Researcher: An arginine juts from the middle of an arginine-rich strand on the target, a chaperone DnaJ C-terminal domain-containing protein from Actinomycetes. Facing it is a 93-residue minibinder.

The target sequence is: MRIRSHPQFRLDDRDVHVQVPVSPWEAALGATVPVPTPGGGTAKVTVPAGSSSGRRLRLRGEGMPNPRGASGDLYAELRIMVPPTLGERERELFEELAATSSFDPRRTR

The starting binder is: GAALSPAGRRALRERNVERIIRLLERVYGPEARPNAALDITAREDRLREIGVSARQIERFERRLDRIDARPGLSDAQKLRLMKRELRRLAAAA

Co-folded model of the target and the binder:
């Protein structure tokens, strides 16, 4: 039985592994985002400023519930998502950022 | 990339050990919030910067996991043990 209709939701015993989509600005600036949990609610996950895809965060006790003992843990892995379409103002802001920034994510040194 | 002097390497080690201690204190310390997250990537990055090998990091992470899983320890006791393991690792680097 699937515990949730969440395509990135994976069980390892009582531990839960989930991909957490975040916007580029949430990742760059930091944010607190809700993450669904197997208990049916959400946990708040603090996304540190300067995060990239692949950052792993462990939330103690937010995995599979256990009425007779300790719950498992939730392992959140961040996945940066960009909007599939941009509004006019959003496009202008991304263009300005591109002109200003010297960041190169493909730098091999 | 640029090579650091022995004093520079020592300062980097001390700074990164302190950074990892602060990450642990956010979860196990007296001011930790109930939902504070353990930032695994940040800790591992700080260890790599001071020259700890991937294999040493894996063993260290397993030791931390074992400490966390012990049912008879308070968070303060876990923090003390985790700091001890970290200092042992850093001294061996």
């Amino acid at each position: 039985m699937r515990i949730r209709s969440h395509p990135q939701f994976r069980l390892d015993d009582r531990d839960v592994h989930v991909q957490v989509p975040v916007s580029p600005w949430e990742a760059a600036l930091g944010a607190t985002v809700p993450v669904p949990t197997p208990g049916g609610g959400t946990a708040k996950v603090t996304v540190p400023a300067g995060s990239s895809s692949g950052r792993r965060l462990r939330l103690r006790g937010e995995g599979m519930p256990n009425p007779r003992g300790a719950s498992g843990d939730l392992y959140a892995e961040l996945r940066i998502m960009v909007p599939p379409t941009l509004g006019e103002r959003e496009r202008e802001l991304f263009e300005e950022l591109a002109a200003t920034s010297s960041f190169d994510p493909r730098r091999t040194r | 990339g640029a090579a650091l002097s022995p004093a520079g390497r020592r300062a980097l080690r001390e700074r990164n050990v302190e950074r990892i201690i602060r990450l642990l204190e956010r979860v196990y310390g007296p001011e930790a919030r109930p939902n504070a997250a353990l930032d695994i990537t940040a800790r591992e990055d700080r260890l790599r910067e001071i020259g700890v090998s991937a294999r040493q990091i894996e063993r260290f992470e397993r030791r931390l996991d074992r400490i966390d899983a012990r049912p008879g320890l308070s968070d303060a006791q876990k923090l003390r043990l985790m700091k001890r393991e970290l200092r042992r690792l850093a001294a061996a680097a």

How do they meet?

Modeller: Every structure here is a model, so each effect on binding is a prediction, not a measurement. That arginine is the target's Arg58, flanked by Arg55, Arg56 and, in a loop, Arg60. The binder's Leu38 and Ile40 form backbone hydrogen bonds with Arg58 and Arg56, while its acidic side chains form salt bridges with all four arginines. Mutations are always in the binder, and each step is built on and compared with the best design so far.

Researcher: What do p.Tyr28Ser, p.Ala37Val, p.Leu38Ala and p.Asp65Glu do together?

Modeller: The variant ranks far lower. Originally, Tyr28 rests against target Arg60, Ala37 against Leu59 and Leu38 against Arg58, which Asp65 also bridges. Afterwards, no reliable binding arrangement emerges. Shrinking two large side chains may remove support, but the four effects cannot be separated.

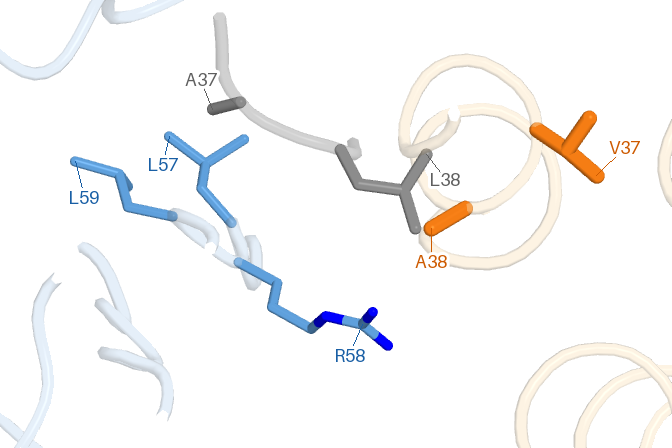
Mutations p.Leu38Ala and p.Ala37Val overlaid on the earlier pose near target Leu57, Arg58 and Leu59, with old side chains gray, new ones orange and target residues blue. The close-ups each come from a single predicted structure, whose polar contacts are dashed; some don't hold up in repeat predictions, and the text doesn't count them.

Researcher: And p.Ala36Tyr, in the loop before helix 2?

Modeller: It ranks lower. Ala36 only grazes target Arg58, and with tyrosine the binder's placement becomes uncertain. A bulky ring may disturb the loop, though so faint a contact explains little.

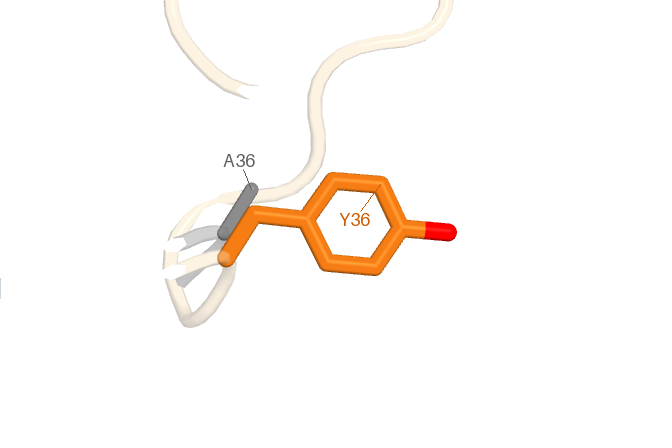
The p.Ala36Tyr site, with no target residue near enough to draw.

Researcher: How does p.Asp75Phe fare in helix 4?

Modeller: Lower than the starting design. Asp75 forms a salt bridge with target Arg60, and the variant has no dependable pose. Phenylalanine can stack on arginine, but here that apparently cannot replace the negative charge.

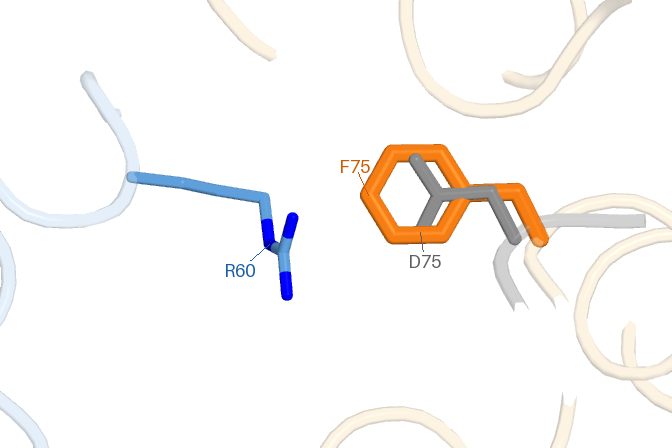
Mutation p.Asp75Phe beside target Arg60.

Researcher: What about p.Asp39Arg?

Modeller: The ranking falls steeply. Loop residue Asp39 lies against target Arg55 and Leu57 and pairs its charge with Arg55. The variant cannot be placed with confidence, plausibly because an attraction becomes a repulsion.

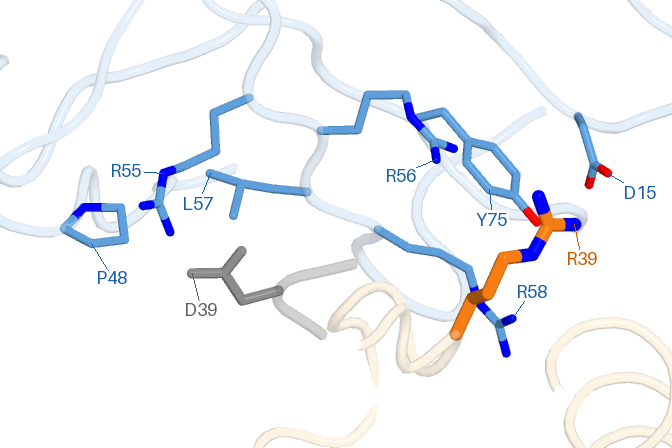
Mutation p.Asp39Arg on the earlier pose, near target Arg55, Arg56 and Leu57.

Researcher: Does p.Asp68Thr in helix 3 change anything?

Modeller: The ranking is about level, so the aspartate stays. Asp68 bridges target Arg58 and Arg60 but also sits near the negative Asp73. Threonine merely brushes Arg58 and Asp73, so lost attraction and relieved repulsion may roughly cancel.

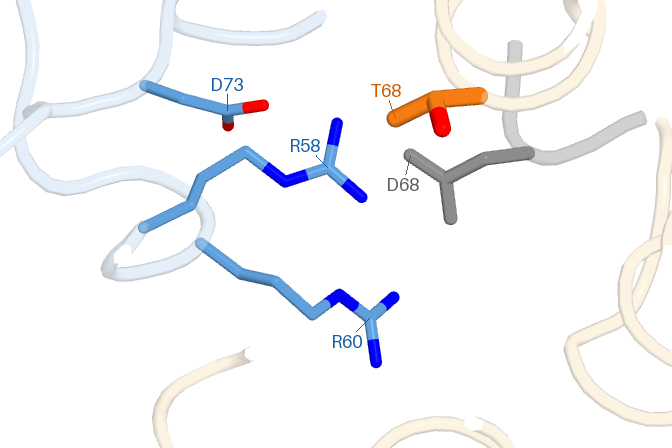
Mutation p.Asp68Thr with target Arg58, Arg60 and Asp73.

Researcher: What happens with p.Thr41Trp in helix 2?

Modeller: That ranks far lower. Thr41 nestles against target Arg55 and hydrogen-bonds to the backbone of Arg56. Tryptophan gives no convincing complex, probably because its large ring cannot reproduce the close polar fit of a hydroxyl.

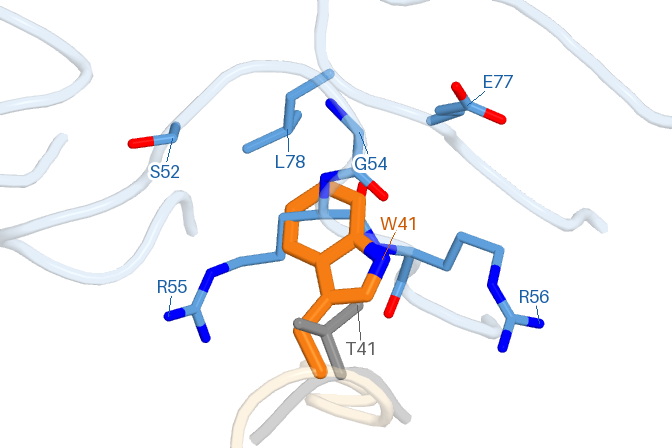
Mutation p.Thr41Trp on the earlier pose, near target Gly54, Arg55 and Arg56.

Researcher: And p.Asp65Asn in helix 3?

Modeller: It ranks higher and becomes the best design so far. The salt bridge to target Arg58 gives way to light contact with Arg58 and Tyr75. Asparagine keeps the size and hydrogen-bonding ability without the charge, which may suit a spot close to the binder's own Asp68. The contacts alone do not explain the gain.

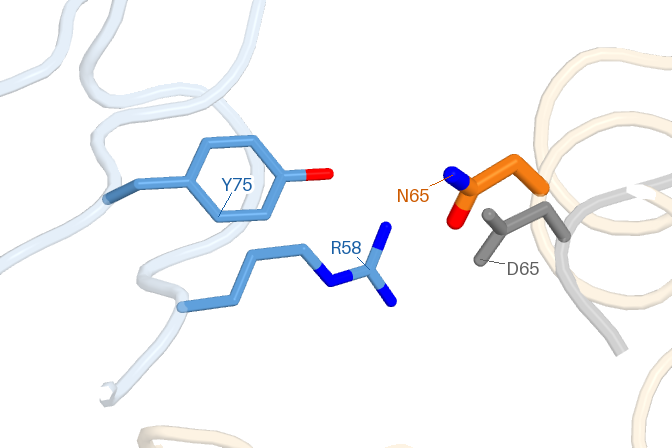
Mutation p.Asp65Asn next to target Arg58 and Tyr75.

Researcher: What comes of p.Pro6Ser, p.Leu12Arg, p.Glu31Asn and p.Arg43Met?

Modeller: Together they rank far higher, and all four are carried forward with Asn65. Positions 6 and 12 are in helix 1, 31 in a loop and 43 in helix 2, and none keeps steady contact with the target before or after. Elsewhere, Asn65 gains a hydrogen bond to target Tyr75. The group may subtly adjust the fold or its seating, but no single mutation can be credited.

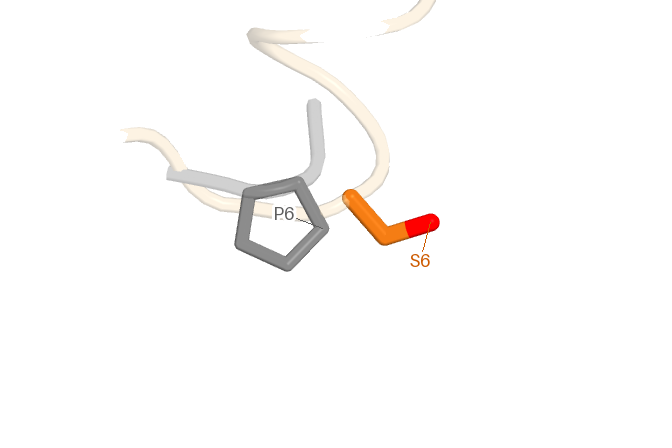
The p.Pro6Ser site, with the old binder overlaid on the new pose and no target residue close enough to draw.

Researcher: How about p.Val27Gly, p.Ala42Glu, p.Glu49Gly and p.Asn65Ala?

Modeller: This set ranks lower. In helix 1, Val27's packing against target Arg60 becomes a backbone hydrogen bond from glycine. Position 42 still skims Arg55, and 49 stays off the interface. Ala65 loses the hydrogen bonds that Asn65 makes with target Arg58 and Tyr75 in the best design so far. That could matter, as could two flexible glycines in helices.

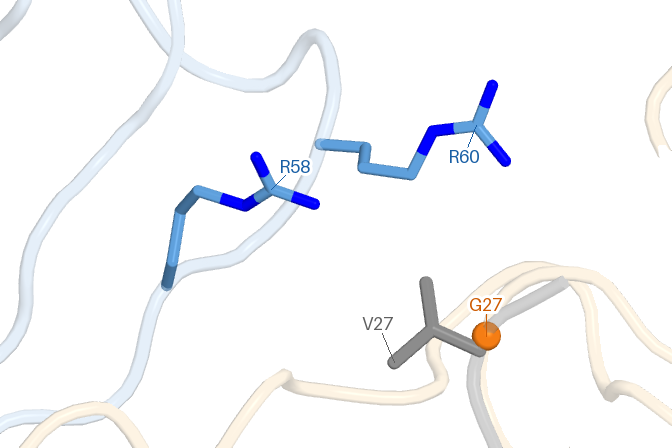
Mutation p.Val27Gly near target Arg58 and Arg60.

Researcher: Where does p.Thr41Ala land?

Modeller: Far lower. Alanine lacks the hydroxyl that can bond to the backbone of target Arg56, and the pose is no longer well defined. Since both larger and smaller replacements do badly, threonine's particular shape and polarity seem to count.

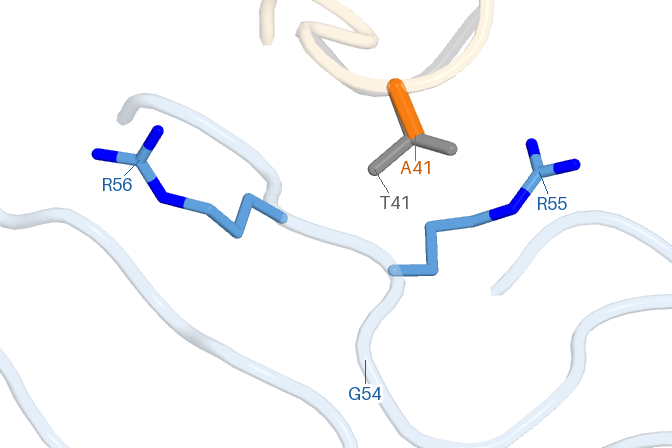
Mutation p.Thr41Ala beside target Gly54, Arg55 and Arg56.

Researcher: What does p.Asp39Leu give?

Modeller: A much lower ranking, with no trustworthy pose. Leucine might in principle pack against target Leu57, but it cannot make the salt bridge to Arg55. Removing the charge appears costly even without reversing it.

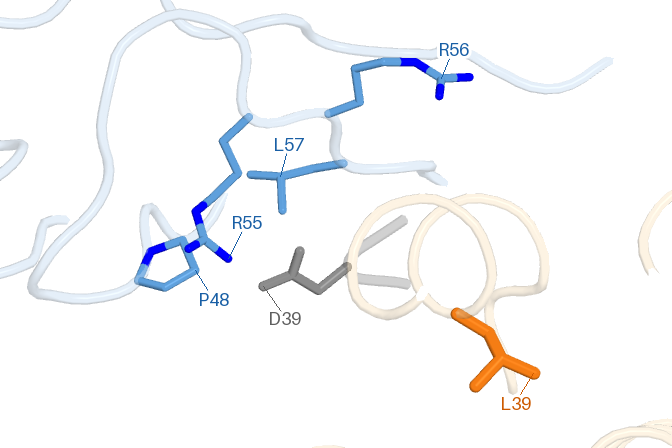
Mutation p.Asp39Leu on the earlier pose, near target Pro48, Arg55 and Leu57.

Researcher: And p.Asp39Tyr?

Modeller: It also ranks far lower, and the binder's position is unresolved. Neither an aromatic ring nor a neutral hydroxyl seems to stand in for a compact carboxylate beside target Arg55.

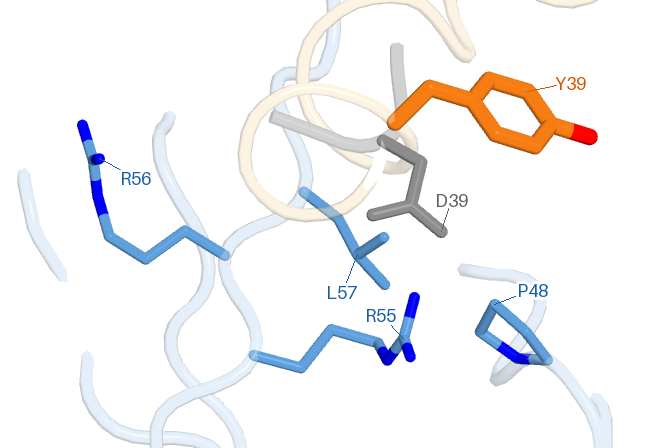
Mutation p.Asp39Tyr on the earlier pose, near target Pro48, Arg55 and Leu57.

Researcher: What is the effect of p.Ala36Gly?

Modeller: The ranking hardly moves, and alanine is kept. Glycine grazes target Arg60 as well as Arg58. Alongside the tyrosine result, this suggests the position contributes little directly but prefers something small.

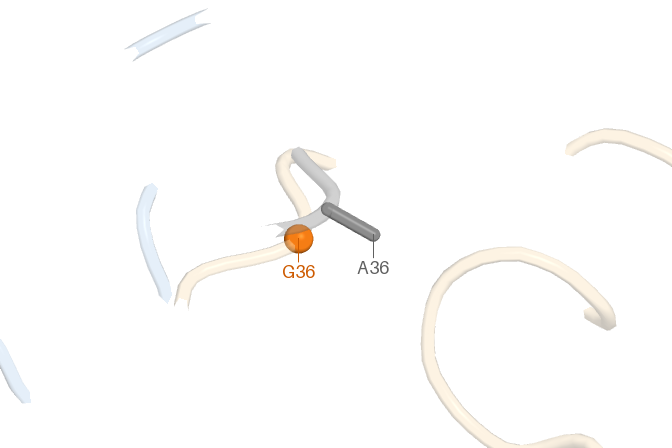
The p.Ala36Gly site, with no target residue within drawing range.

Researcher: How does p.Asp68Tyr compare?

Modeller: It ranks far lower. By this stage Asp68 bridges only target Arg60, still near Asp73. Tyrosine presses against Arg60, Gly61 and Asp73 and hydrogen-bonds to Gly61's backbone. Meanwhile, the binder's Val27 and Lys78 lose contact with Arg60. Threonine was tolerated earlier, so bulk disturbing this region is a likelier cause than lost charge alone.

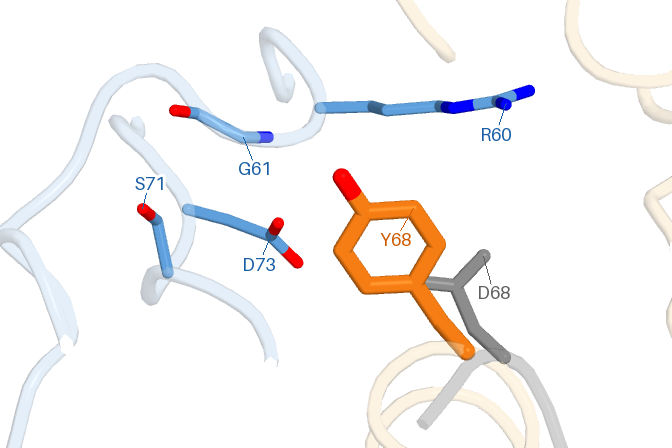
Mutation p.Asp68Tyr among target Arg60, Gly61 and Asp73.

Researcher: What about combining p.Leu38Ala, p.Asp39Ser, p.Glu44Leu and p.Glu49Lys?

Modeller: The combination ranks far lower and yields no credible complex. It trims Leu38, which lies against target Arg58, and removes the acids that bridge Arg55 and Arg56, namely Asp39 and helix 2's Glu44. Lys49 adds positive charge at a position previously clear of the target. Poorer charge matching is a reasonable guess, with no one mutation isolated.

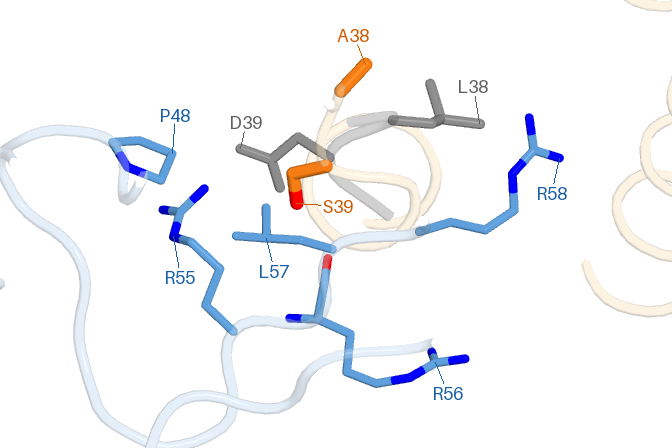
Mutations p.Asp39Ser and p.Leu38Ala on the earlier pose, along target Arg55 to Arg58.

Researcher: And p.Tyr28Gln, p.Asn35Ala, p.Asp75Glu and p.Lys78Ser?

Modeller: These rank much lower too. Tyr28 in helix 1 hydrogen-bonds to target Arg58 and leans on Arg60, whereas glutamine only brushes Arg60. Position 35 remains marginal, Glu75 preserves the bridge to Arg60, and Ser78 removes a positive charge near it. Val27 loses its packing on Arg60, although Asp68 gains some there and Ala37 reaches target Leu57. Losing the tyrosine may outweigh those gains, but it is not tested alone.

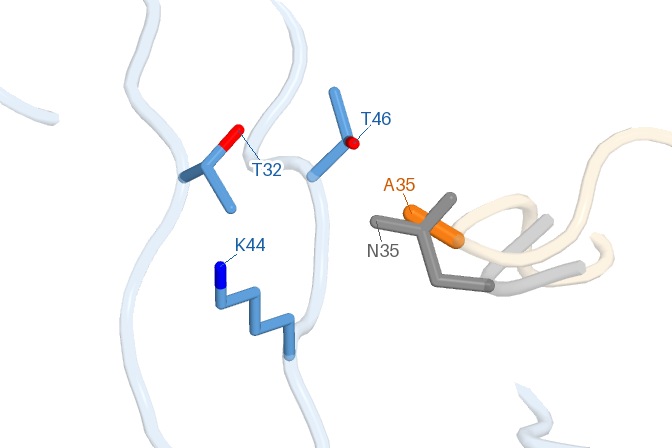
Mutation p.Asn35Ala near target Thr32, Lys44 and Thr46.

Researcher: What does p.Ile40Val do in helix 2?

Modeller: It ranks about the same, so isoleucine remains. Valine retains the backbone hydrogen bond with target Arg56 and the packing against Arg56 and Tyr75, losing only the packing against Arg58. A slightly smaller branched side chain seems sufficient.

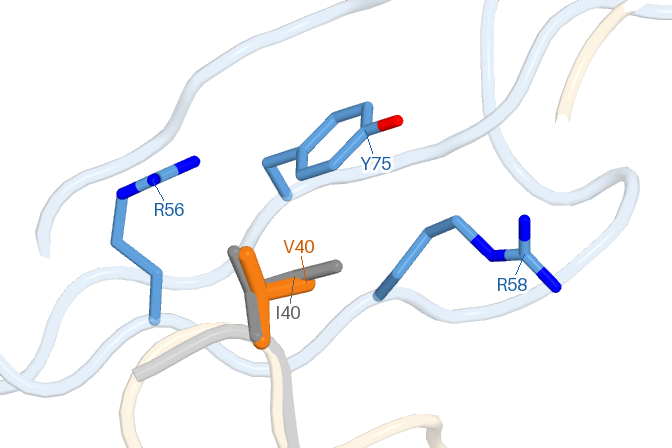
Mutation p.Ile40Val against target Arg56, Arg58 and Tyr75.

Researcher: And p.Ala37Leu in the loop?

Modeller: Leucine ranks lower. Alanine touches just target Leu59, while leucine also reaches Val45, Thr46 and Leu57. However, the binder's Asn65 loses its hydrogen bond to Arg58. The extra bulk may shift the binder enough to offset the added packing.

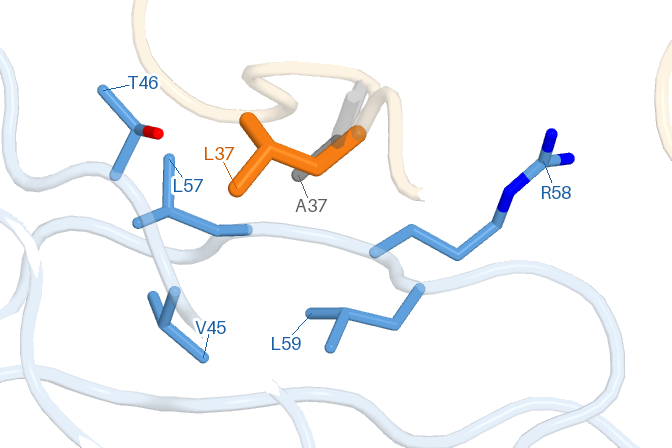
Mutation p.Ala37Leu with target Val45, Thr46, Leu57, Arg58 and Leu59.

Researcher: How do p.Leu38Ser, p.Asp39Glu, p.Ile40Leu and p.Asp68Pro fare?

Modeller: Far lower, with no pose that can be relied on. Three mutations alter the stretch that pairs with target Arg55 to Arg58, while proline removes a bridge to Arg60 and may distort helix 3. Glu39 keeps its charge, but this group cannot show whether glutamate alone would serve.

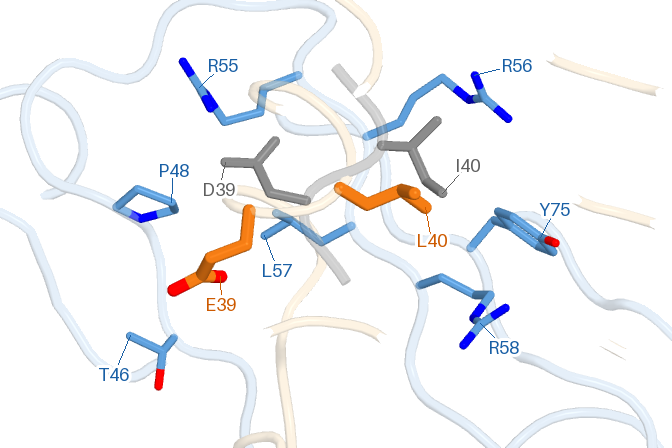
Mutations p.Ile40Leu and p.Asp39Glu on the earlier pose, near target Arg55 to Arg58 and Tyr75.

Researcher: Which design is best overall?

Modeller: The one carrying p.Pro6Ser, p.Leu12Arg, p.Glu31Asn, p.Arg43Met and p.Asp65Asn. It ranks far higher than the start, and its interface is confidently predicted.

Its sequence is: GAALSSAGRRARRERNVERIIRLLERVYGPNARPNAALDITAMEDRLREIGVSARQIERFERRLNRIDARPGLSDAQKLRLMKRELRRLAAAA

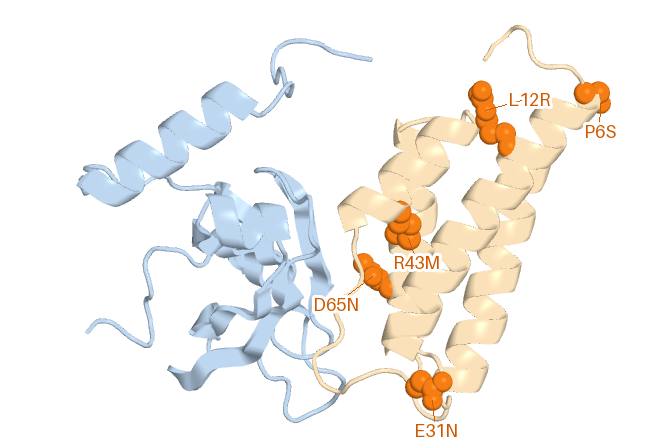
The whole final complex, with the target pale blue, the binder pale orange and side chains that differ from the start as orange spheres.

Researcher: So what does this target want from a binder?

Modeller: The predictions favor a binder that pairs its backbone with the target's Arg56 and Arg58 through Ile40 and Leu38, with valine also acceptable at 40. Beside that pairing, they favor aspartate at 39 for target Arg55 and threonine at 41 for the Arg56 backbone.

Around this core, Asp75 supplies a negative charge for target Arg60, and neutral Asn65 hydrogen-bonds to target Arg58 and Tyr75. Glu44 bridges Arg56, and Val27 and Tyr28 pack against Arg60, though these three, like Leu38, are only ever changed in groups.

The predictions disfavor bulky side chains at 36, 37 and 68, positive or hydrophobic ones at 39, and loss of the hydroxyl at 41. Extra contacts do not ensure stronger predicted binding, and positions away from the interface also deserve attention.